# An antibody against the acidic face of a DUF2577 protein

The surface this antibody covers is a patch of short strands and loops, where a few hydrophobic side chains sit among serines, aspartates and glutamates. It belongs to a DUF2577 domain-containing protein from Caproiciproducens.

Target sequence: MEDNPYVKIVQLVRNQADRQIPTLFRLGTVISPNPLKIDVSSTVQDEGALFKNAALGELESGDSVLLVTLDGDQHFIILCKVVGV

Starting antibody Fv: VH: DVQLQESGPSLVKPSQTLSLTCSVTGDSITRGAWSWIRKFPGNRLEYMGFVLQSGLAVYNPSLKSRISITRDTSKNQYYLDLNSVTTEDTATYYCANAKMEYWGQGTLVTVSA VL: DIVLTQSPATLSVTPGNSVSLSCRASQSISKYLHWYQQKSHESPRLLIKYVSKLMSGIPSRFSGSGSGTDFTLSINSVETEDFGMYFCQQGYNDGFTFGGGTKLEIK

Predicted starting complex, target first:
């Protein structure tokens, strides 16, 4: 009962599954709104790699944004602006 | 409230490096982008560049070969280094956040032999 | 590069009168035009973003208008504390160009 090997196997499988779920979210900073350029993790992304939420308002240089990465960081969707509280 | 304060020498000789510090209080410099702007005699303003949340710097192309903007997040400070200065670099230097909503008080730097 | 041309270079006005300051861009910058005030011995202060959005704490006698290439800052009933330099600035791209400024001075 105390060292149930079935319980240990279940816990190991659950821990491995949690480790296999990568984060798809990135934070970025707007460099330029026109043409659109965003710094994502020290790499400048341009209009060829960027899509945005259709309801996203105007962006300005220095805005922080939340992005979702696609295709192994080849494309990004800009979800929203973010601010500190 | 966010406050910025420039510090550094007021006199620099030609061909030397102008080095300034901006100390930020009331916010972390990791939570935004931070810039340097200068005002020449005759009231002309020039945007010099900024450092992003990632630590990547973006520079005014006219200064690209001479400018470096860096930061030290543990001190909540960011820095301007301008190499090979001439008398034409005499100006009041301001630090500001990238959106230019918060400005330091400015520091006059004179480049003179 | 986007060049911003401000006119006039100097504008003399008696307090109580209204003035308009011009900023013209060398290409369309849509509504990415911002206005700053700088009084003697002070840092620049952001007055207006995006042509017409008045910043918190700025008196309502300030207003902005225009689009594309032609922009105007208006000061209705100028007060003595309004004298100083006024700059426009483009936020359309990462060049962040400033205009040459207009000095508002007492007549």
């Amino acid at each position: 009962m105390e060292d149930n090997p079935y319980v240990k196997i279940v816990q190991l499988v659950r821990n491995q599954a949690d480790r296999q779920i990568p984060t798809l979210f990135r934070l970025g900073t707007v460099i330029s709104p026109n043409p659109l350029k965003i710094d994502v993790s020290s790499t400048v992304q341009d209009e060829g790699a960027l899509f945005k939420n259709a309801a996203l308002g105007e962006l300005e240089s220095g805005d922080s944004v939340l992005l979702v990465t696609l295709d192994g960081d080849q494309h990004f969707i800009i979800l929203c602006k973010v601010v500190g509280v | 409230d966010v406050q910025l304060q420039e510090s550094g020498p007021s006199l620099v000789k030609p061909s030397q490096t102008l080095s300034l510090t901006c100390s930020v209080t009331g916010d972390s410099i990791t939570r935004g982008a931070w810039s340097w702007i200068r005002k020449f005699p005759g009231n002309r303003l020039e945007y010099m560049g900024f450092v992003l949340q990632s630590g990547l710097a973006v520079y005014n192309p006219s200064l690209k070969s001479r400018i470096s903007i860096t930061r030290d997040t543990s001190k909540n400070q960011y820095y301007l280094d301008l190499n090979s200065v001439t008398t034409e670099d005499t100006a009041t230097y301001y630090c500001a956040n990238a959106k230019m909503e918060y400005w330091g008080q400015g520091t006059l730097v004179t480049v003179s032999a | 590069d986007i060049v911003l041309t401000q006119s006039p270079a100097t504008l003399s006005v008696t307090p109580g009168n209204s003035v308009s300051l011009s900023c013209r861009a060398s290409q369309s910058i849509s509504k990415y035009l911002h206005w700053y005030q700088q009084k003697s011995h002070e840092s620049p202060r952001l007055l207006i973003k995006y042509v017409s959005k008045l910043m918190s704490g700025i008196p309502s006698r300030f207003s902005g208008s225009g689009s594309g290439t032609d922009f105007t800052l208006s000061i209705n009933s100028v007060e003595t504390e309004d004298f100083g330099m006024y700059f426009c600035q483009q936020g359309y791209n990462d060049g962040f160009t400033f205009g040459g400024g207009t000095k508002l001075e007492i007549k």

All structures and binding effects described here are computed, and none has been measured. Numbering is sequential along each chain rather than following an antibody scheme. Antibody residues carry a VH or VL label, and unlabelled residues belong to the target.

At the start, CDR-H2 covers Thr29, Ile31 and Asp39, while CDR-L3 lies along Ser32 and Asn34. CDR-L1, CDR-L2 and CDR-H3 face the acidic stretch containing Glu58, Glu60 and Asp63. A script picks the mutations, and each variant is built on and compared with the working design, the best one so far.

## 1. VL K31N/D94E

Computed binding goes up with VL K31N/D94E. In CDR-L1, VL Asn31 hydrogen-bonds to Glu58, which the lysine only rested against. In CDR-L3, VL Glu94 keeps the aspartate's packing on Ile31 and Ser32, adding a hydrogen bond to Ser32 and a salt bridge with Lys37.

The longer acid plausibly reaches partners the shorter one cannot, although either mutation could carry the gain. Hydrogen bonds from VH Gln53 to Thr29 and from VL Tyr32 to Glu58 drop out. Both mutations enter the working design.

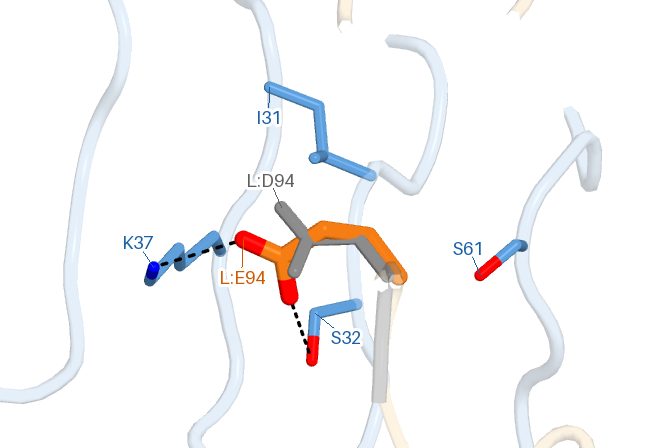
VL D94E, with the old side chain gray, the new one orange, and target residues Ile31, Ser32, Lys37 and Ser61 blue. Throughout, dashed lines are the polar contacts of just the one model drawn; the text counts only contacts that most of the models share.

## 2. VH L52I and VL Y50F

VH L52I with VL Y50F is predicted to improve binding. VH Ile52 covers Thr29, Ile31 and Asp39 as the leucine did. In CDR-L2, VL Phe50 lies against both Glu58 and Glu60, where the tyrosine met only Glu60, and VH Phe50 picks up Ser61. A subtly better fit may be responsible. Both mutations are kept.

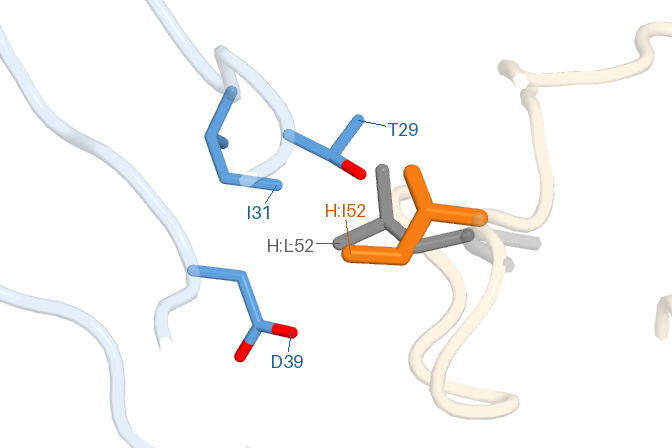
VH L52I beside Thr29, Ile31 and Asp39.

## 3. VH K99F and VL Y32H

The variant carrying VH K99F and VL Y32H ranks far lower. In the working design, VH Lys99 of CDR-H3 forms a salt bridge with Asp63. VL Tyr32 rests on Pro33 and hydrogen-bonds to the Leu59 backbone and, once again, to Glu58. The variant cannot be placed reliably on the target, so blaming the loss of these contacts is only an inference.

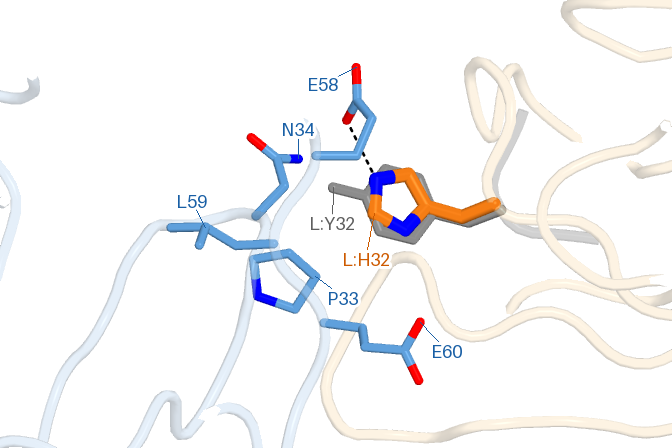
VL Y32H near Pro33, Glu58 and Leu59.

## 4. VH G32S/S54K

VH G32S/S54K leaves computed binding about level. VH Gly32 in CDR-H1 only grazed the target, and serine finds no lasting partner. VH Lys54 gives up the serine's hydrogen bond to Asp39 and hardly reaches that acid. New bonds from VH Gln53 to Ser64 and the Gly62 backbone may compensate. Neither mutation is kept.

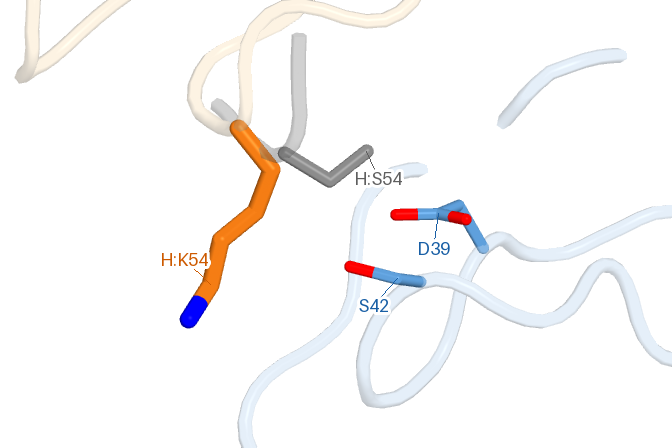
VH S54K beside Asp39 and Ser42.

## 5. VH S54N and VL Y32V

The calculation disfavors VH S54N with VL Y32V. VH Asn54 hydrogen-bonds to Ser42 as well as Asp39. VL Val32 touches Glu58 and Glu60 but lacks the tyrosine's hydrogen bonds and its contact with Pro33, and the backbone pairing of VL Tyr92 with Asn34 disappears. New bonds from VL Ser30 to Glu58 and VL His34 to Glu60 apparently fail to make up the difference.

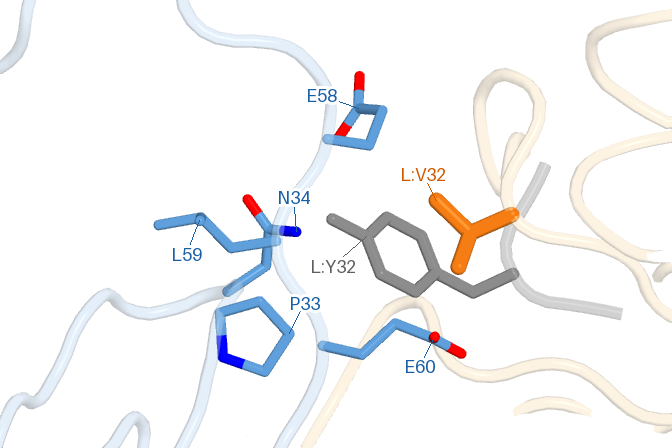
VL Y32V among Pro33, Asn34, Glu58, Leu59 and Glu60.

## 6. VH S54R and VL Y92T

Computed binding falls sharply with VH S54R and VL Y92T. VH Arg54 gains a salt bridge with Asp39, but VL Thr92 loses the tyrosine's packing and backbone hydrogen bonds at Asn34. VL Glu94 also lets go of Ser32, and VL Tyr32 of Leu59. A large ring may be what holds CDR-L3 in position, though the arginine could share the blame.

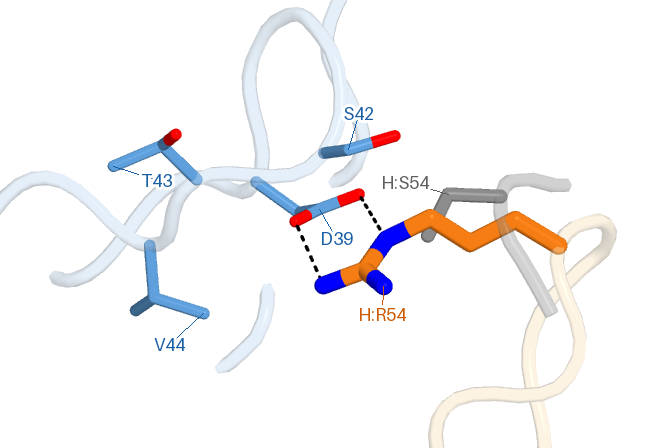
VH S54R with Asp39, Ser42, Thr43 and Val44.

## 7. VH F50R and VL G91Y

Together, VH F50R and VL G91Y rank far lower. Beforehand, VH Phe50 sits against Ser61 and VL Gly91 just brushes Pro33. No dependable structure emerges for the variant. A charge within the interface and a ring in place of glycine could both be hard to accommodate.

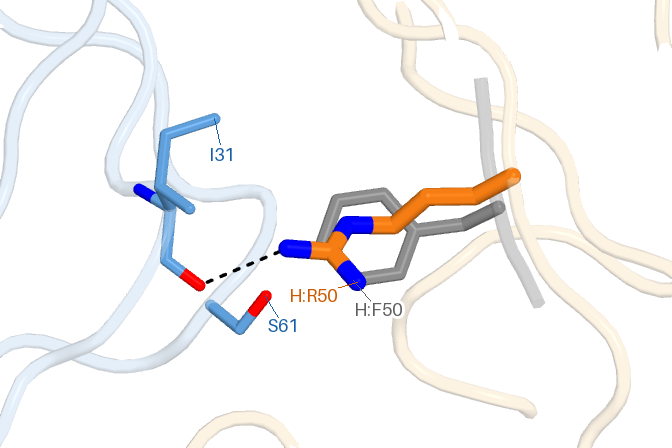
VH F50R near Ile31 and Ser61.

## 8. VH F50R/S54T

VH F50R/S54T is predicted to impair binding. VH Thr54 preserves the hydrogen bond to Asp39, while VH Arg50 trades packing on Ser61 for a bond to the Ile31 backbone. VH Gln53 gains contacts, but VL Glu94 loses its bond to Ser32. The arginine, being the more drastic change, is the likelier cause.

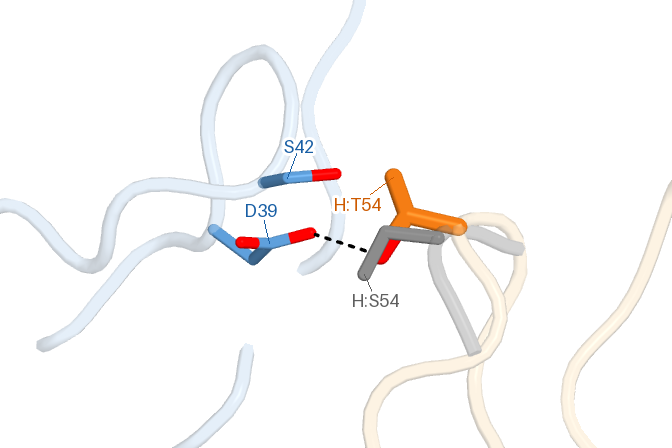
VH S54T beside Asp39 and Ser42.

## 9. VL Y32E/F50Y

VL Y32E/F50Y is strongly disfavored. VL Glu32 gives up the tyrosine's hydrogen bonds and brings a negative charge close to Glu58 and Glu60. Repulsion probably outweighs the hydrogen bond that VL Tyr50 makes to Glu60. Farther away, VL Glu94 loses both its contact with Ile31 and its salt bridge with Lys37.

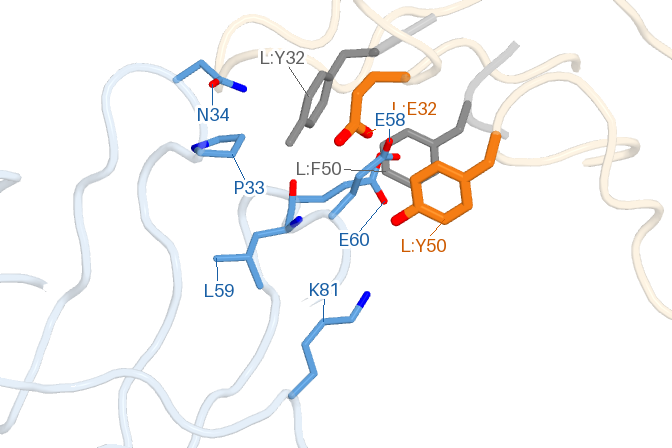
VL Y32E/F50Y with Pro33, Glu58, Leu59 and Glu60.

## 10. VH K99S and VL Y32H

With VH K99S and VL Y32H, computed binding goes down. VH Ser99 replaces neither the lysine's salt bridge with Asp63 nor its packing on Glu60. VL His32 still meets Pro33 and bonds to Glu58, but misses the Leu59 backbone. The same histidine fares much worse in variant 3, suggesting that serine is easier to tolerate than phenylalanine at VH position 99.

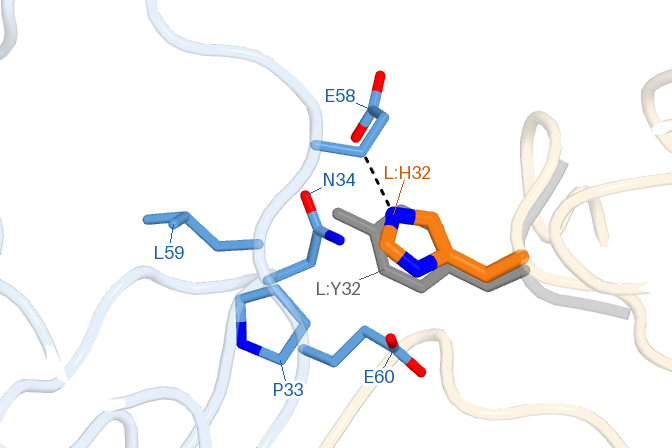
VL Y32H beside Pro33, Glu58 and Leu59.

## 11. VH I52N and VL F50K

A large drop in predicted binding follows VH I52N with VL F50K. VH Asn52 hydrogen-bonds to Thr29 and Asp39 but no longer covers Ile31. VL Lys50 forms salt bridges with Glu58 and Glu60, while VH Phe50 and VH Lys99 lose their packing. Polar groups pay a price for leaving water, so the new bonds may be worth less than the nonpolar contact they replace.

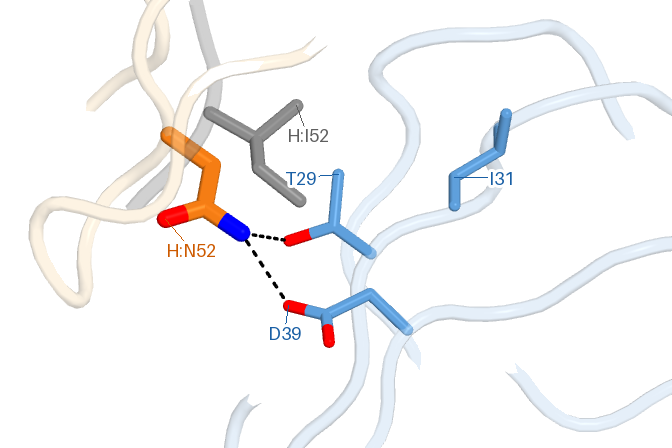
VH I52N against Thr29, Ile31 and Asp39.

## 12. VH F50Y/V58F

VH F50Y/V58F ranks lower. VH Phe58 keeps the valine's contact with Ile31 and extends to Val44. VH Tyr50 leaves Ser61 and bonds to the Ile31 backbone, while VL Glu94 loses its bond to Ser32. The same pattern appears in variant 8, hinting that a hydrogen-bond donor here disturbs its surroundings.

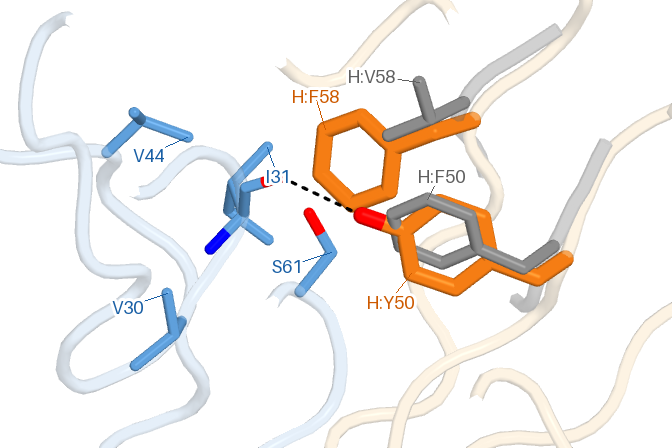
VH F50Y/V58F with Ile31, Val44 and Ser61.

## 13. VL Y32M/Y92F

Binding is predicted to weaken with VL Y32M/Y92F. VL Phe92 retains the tyrosine's contacts with Asn34, so these do not seem to need the hydroxyl. VL Met32 lies against Pro33 and Glu58 but bonds to neither Glu58 nor Leu59, making it the stronger suspect. VL Glu94 also slips off Ile31.

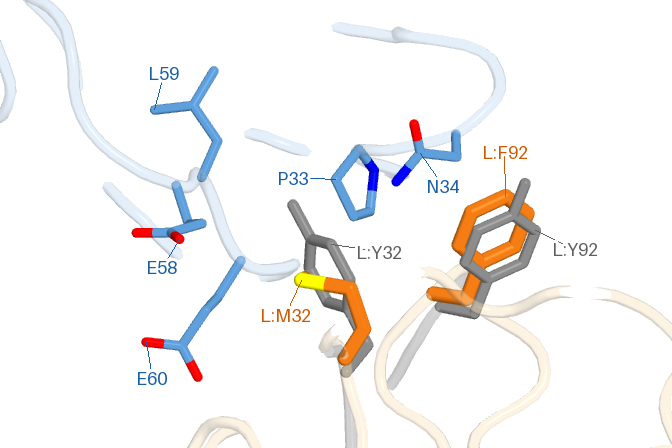
VL Y32M/Y92F near Pro33, Asn34, Glu58 and Leu59.

## 14. VL F96I

On its own, VL F96I makes little difference to the ranking. The phenylalanine in CDR-L3 rested on Ser61, which isoleucine scarcely reaches. The bond from VL Glu94 to Ser32 goes too, so its loss alone is unlikely to explain the earlier declines. The working design keeps phenylalanine.

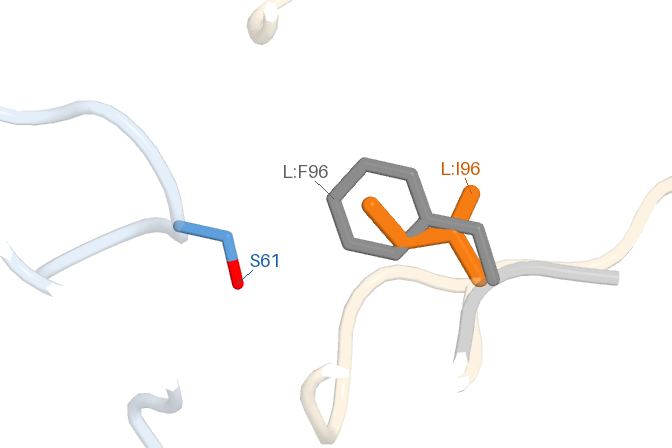
VL F96I next to Ser61.

## 15. VH F50Y and VL F96V

Pairing VH F50Y with VL F96V lowers computed binding. VH Tyr50 again bonds to the Ile31 backbone, this time staying on Ser61, and VL Glu94 again loses its bond to Ser32. VL Val96 makes no stable target contact. The cost could come from burying the hydroxyl or from the space left by valine.

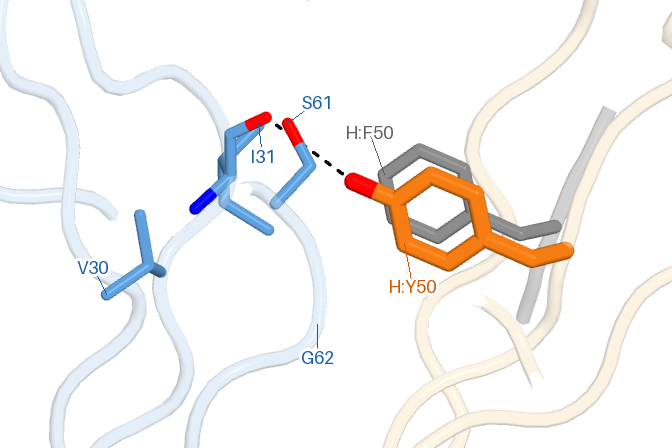
VH F50Y with Val30, Ile31, Ser61 and Gly62.

## 16. VH L56R

The calculation favors VH L56R. The leucine in CDR-H2 only skimmed Ile31, Asp39 and Val44. VH Arg56 forms a salt bridge with Asp39, hydrogen-bonds to the Ser42 backbone and lies against Val44. A long chain with a positive tip appears well suited to an acid beside a nonpolar spot. The gain belongs to this mutation alone, and it joins the working design.

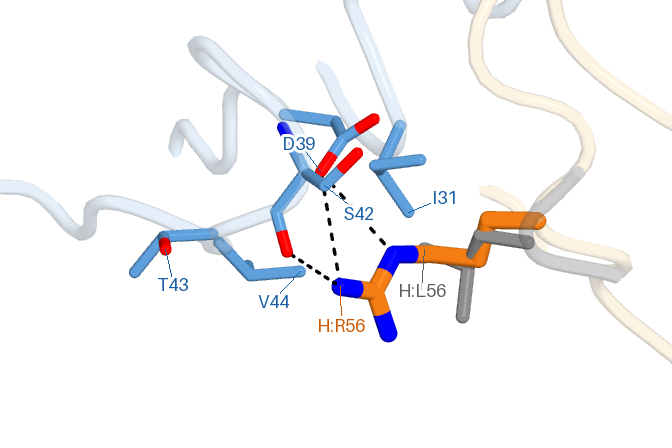
VH L56R among Ile31, Asp39, Ser42 and Val44.

## 17. VL K53R

Predicted binding holds steady with VL K53R. Both lysine and arginine at this CDR-L2 position form a salt bridge with Glu58, so either positive group seems to serve. The lysine stays.

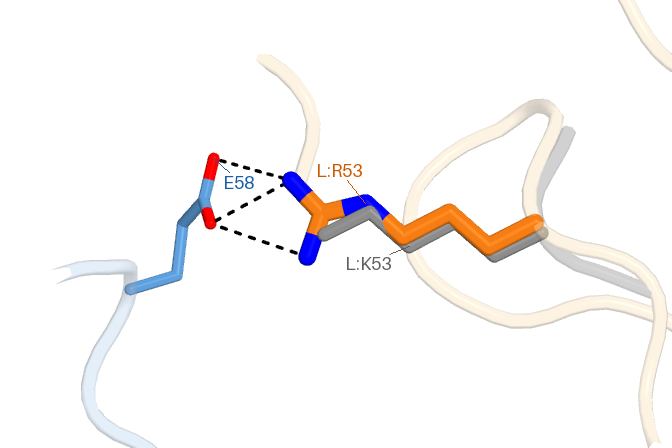
VL K53R beside Glu58.

## 18. VH I52L/E101K

VH I52L/E101K ranks lower than the working design. VH Leu52 touches Thr29, Ile31 and Asp39 just as isoleucine does, and neither residue at VH position 101 in CDR-H3 holds a target contact. The contacts do not explain the decline. A preference for isoleucine would agree with variant 2, but neither variant isolates it.

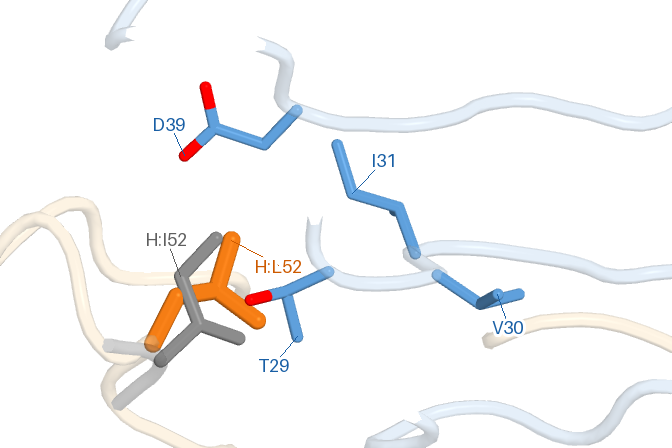
VH I52L against Thr29, Ile31 and Asp39.

## What this target wants from a binder

The best design is variant 16, which carries VH L52I/L56R and VL K31N/Y50F/D94E. It ranks far above the start, and its interface is predicted with moderate confidence.

Final sequence: VH: DVQLQESGPSLVKPSQTLSLTCSVTGDSITRGAWSWIRKFPGNRLEYMGFVIQSGRAVYNPSLKSRISITRDTSKNQYYLDLNSVTTEDTATYYCANAKMEYWGQGTLVTVSA VL: DIVLTQSPATLSVTPGNSVSLSCRASQSISNYLHWYQQKSHESPRLLIKFVSKLMSGIPSRFSGSGSGTDFTLSINSVETEDFGMYFCQQGYNEGFTFGGGTKLEIK

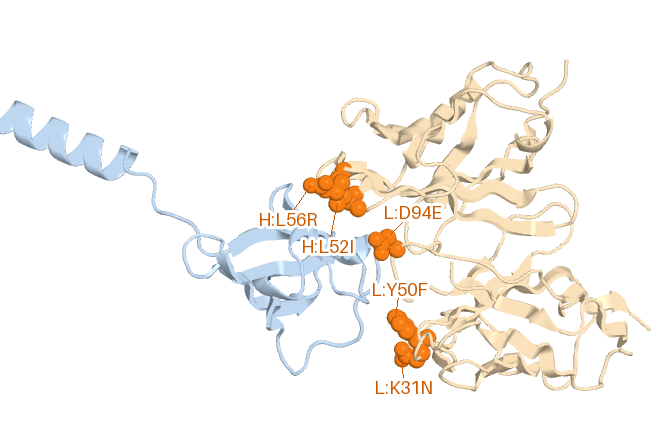
The final complex, with the target pale blue, the antibody pale orange and the side chains that differ from the start as orange spheres.

On the strands, the predictions favor hydrophobic cover for Ile31 from VH Ile52 and VH Val58, with Asp39 met by VH Ser54 and VH Arg56. That arginine is the only gain traced to a single mutation. Nearby, they favor a glutamate at VL 94 that reaches Lys37, and an aromatic residue at VL 92 whose backbone pairs with Asn34.

Along the acidic stretch, the favored design mixes charges, hydrogen bonds and rings. VH Lys99, VL Lys49 and VL Lys53 pair with Asp63, Glu60 and Glu58 respectively, and VL Asn31 bonds to Glu58. VL Tyr32 spans Pro33 and the Leu59 backbone, VL Phe50 lies over the glutamates, and VH Phe50 rests on Ser61. There is room for arginine at VL 53 and isoleucine at VL 96.

The predictions disfavor replacing VL Tyr32, especially with an acid, removing VH Lys99, or adding polar groups at VH 50, VH 52 or VL 50, although all of this evidence comes from paired mutations. Even on this acidic surface, variants that gain a salt bridge while giving up established packing rank far lower. Added positive charge fares best at a position that previously made little contact.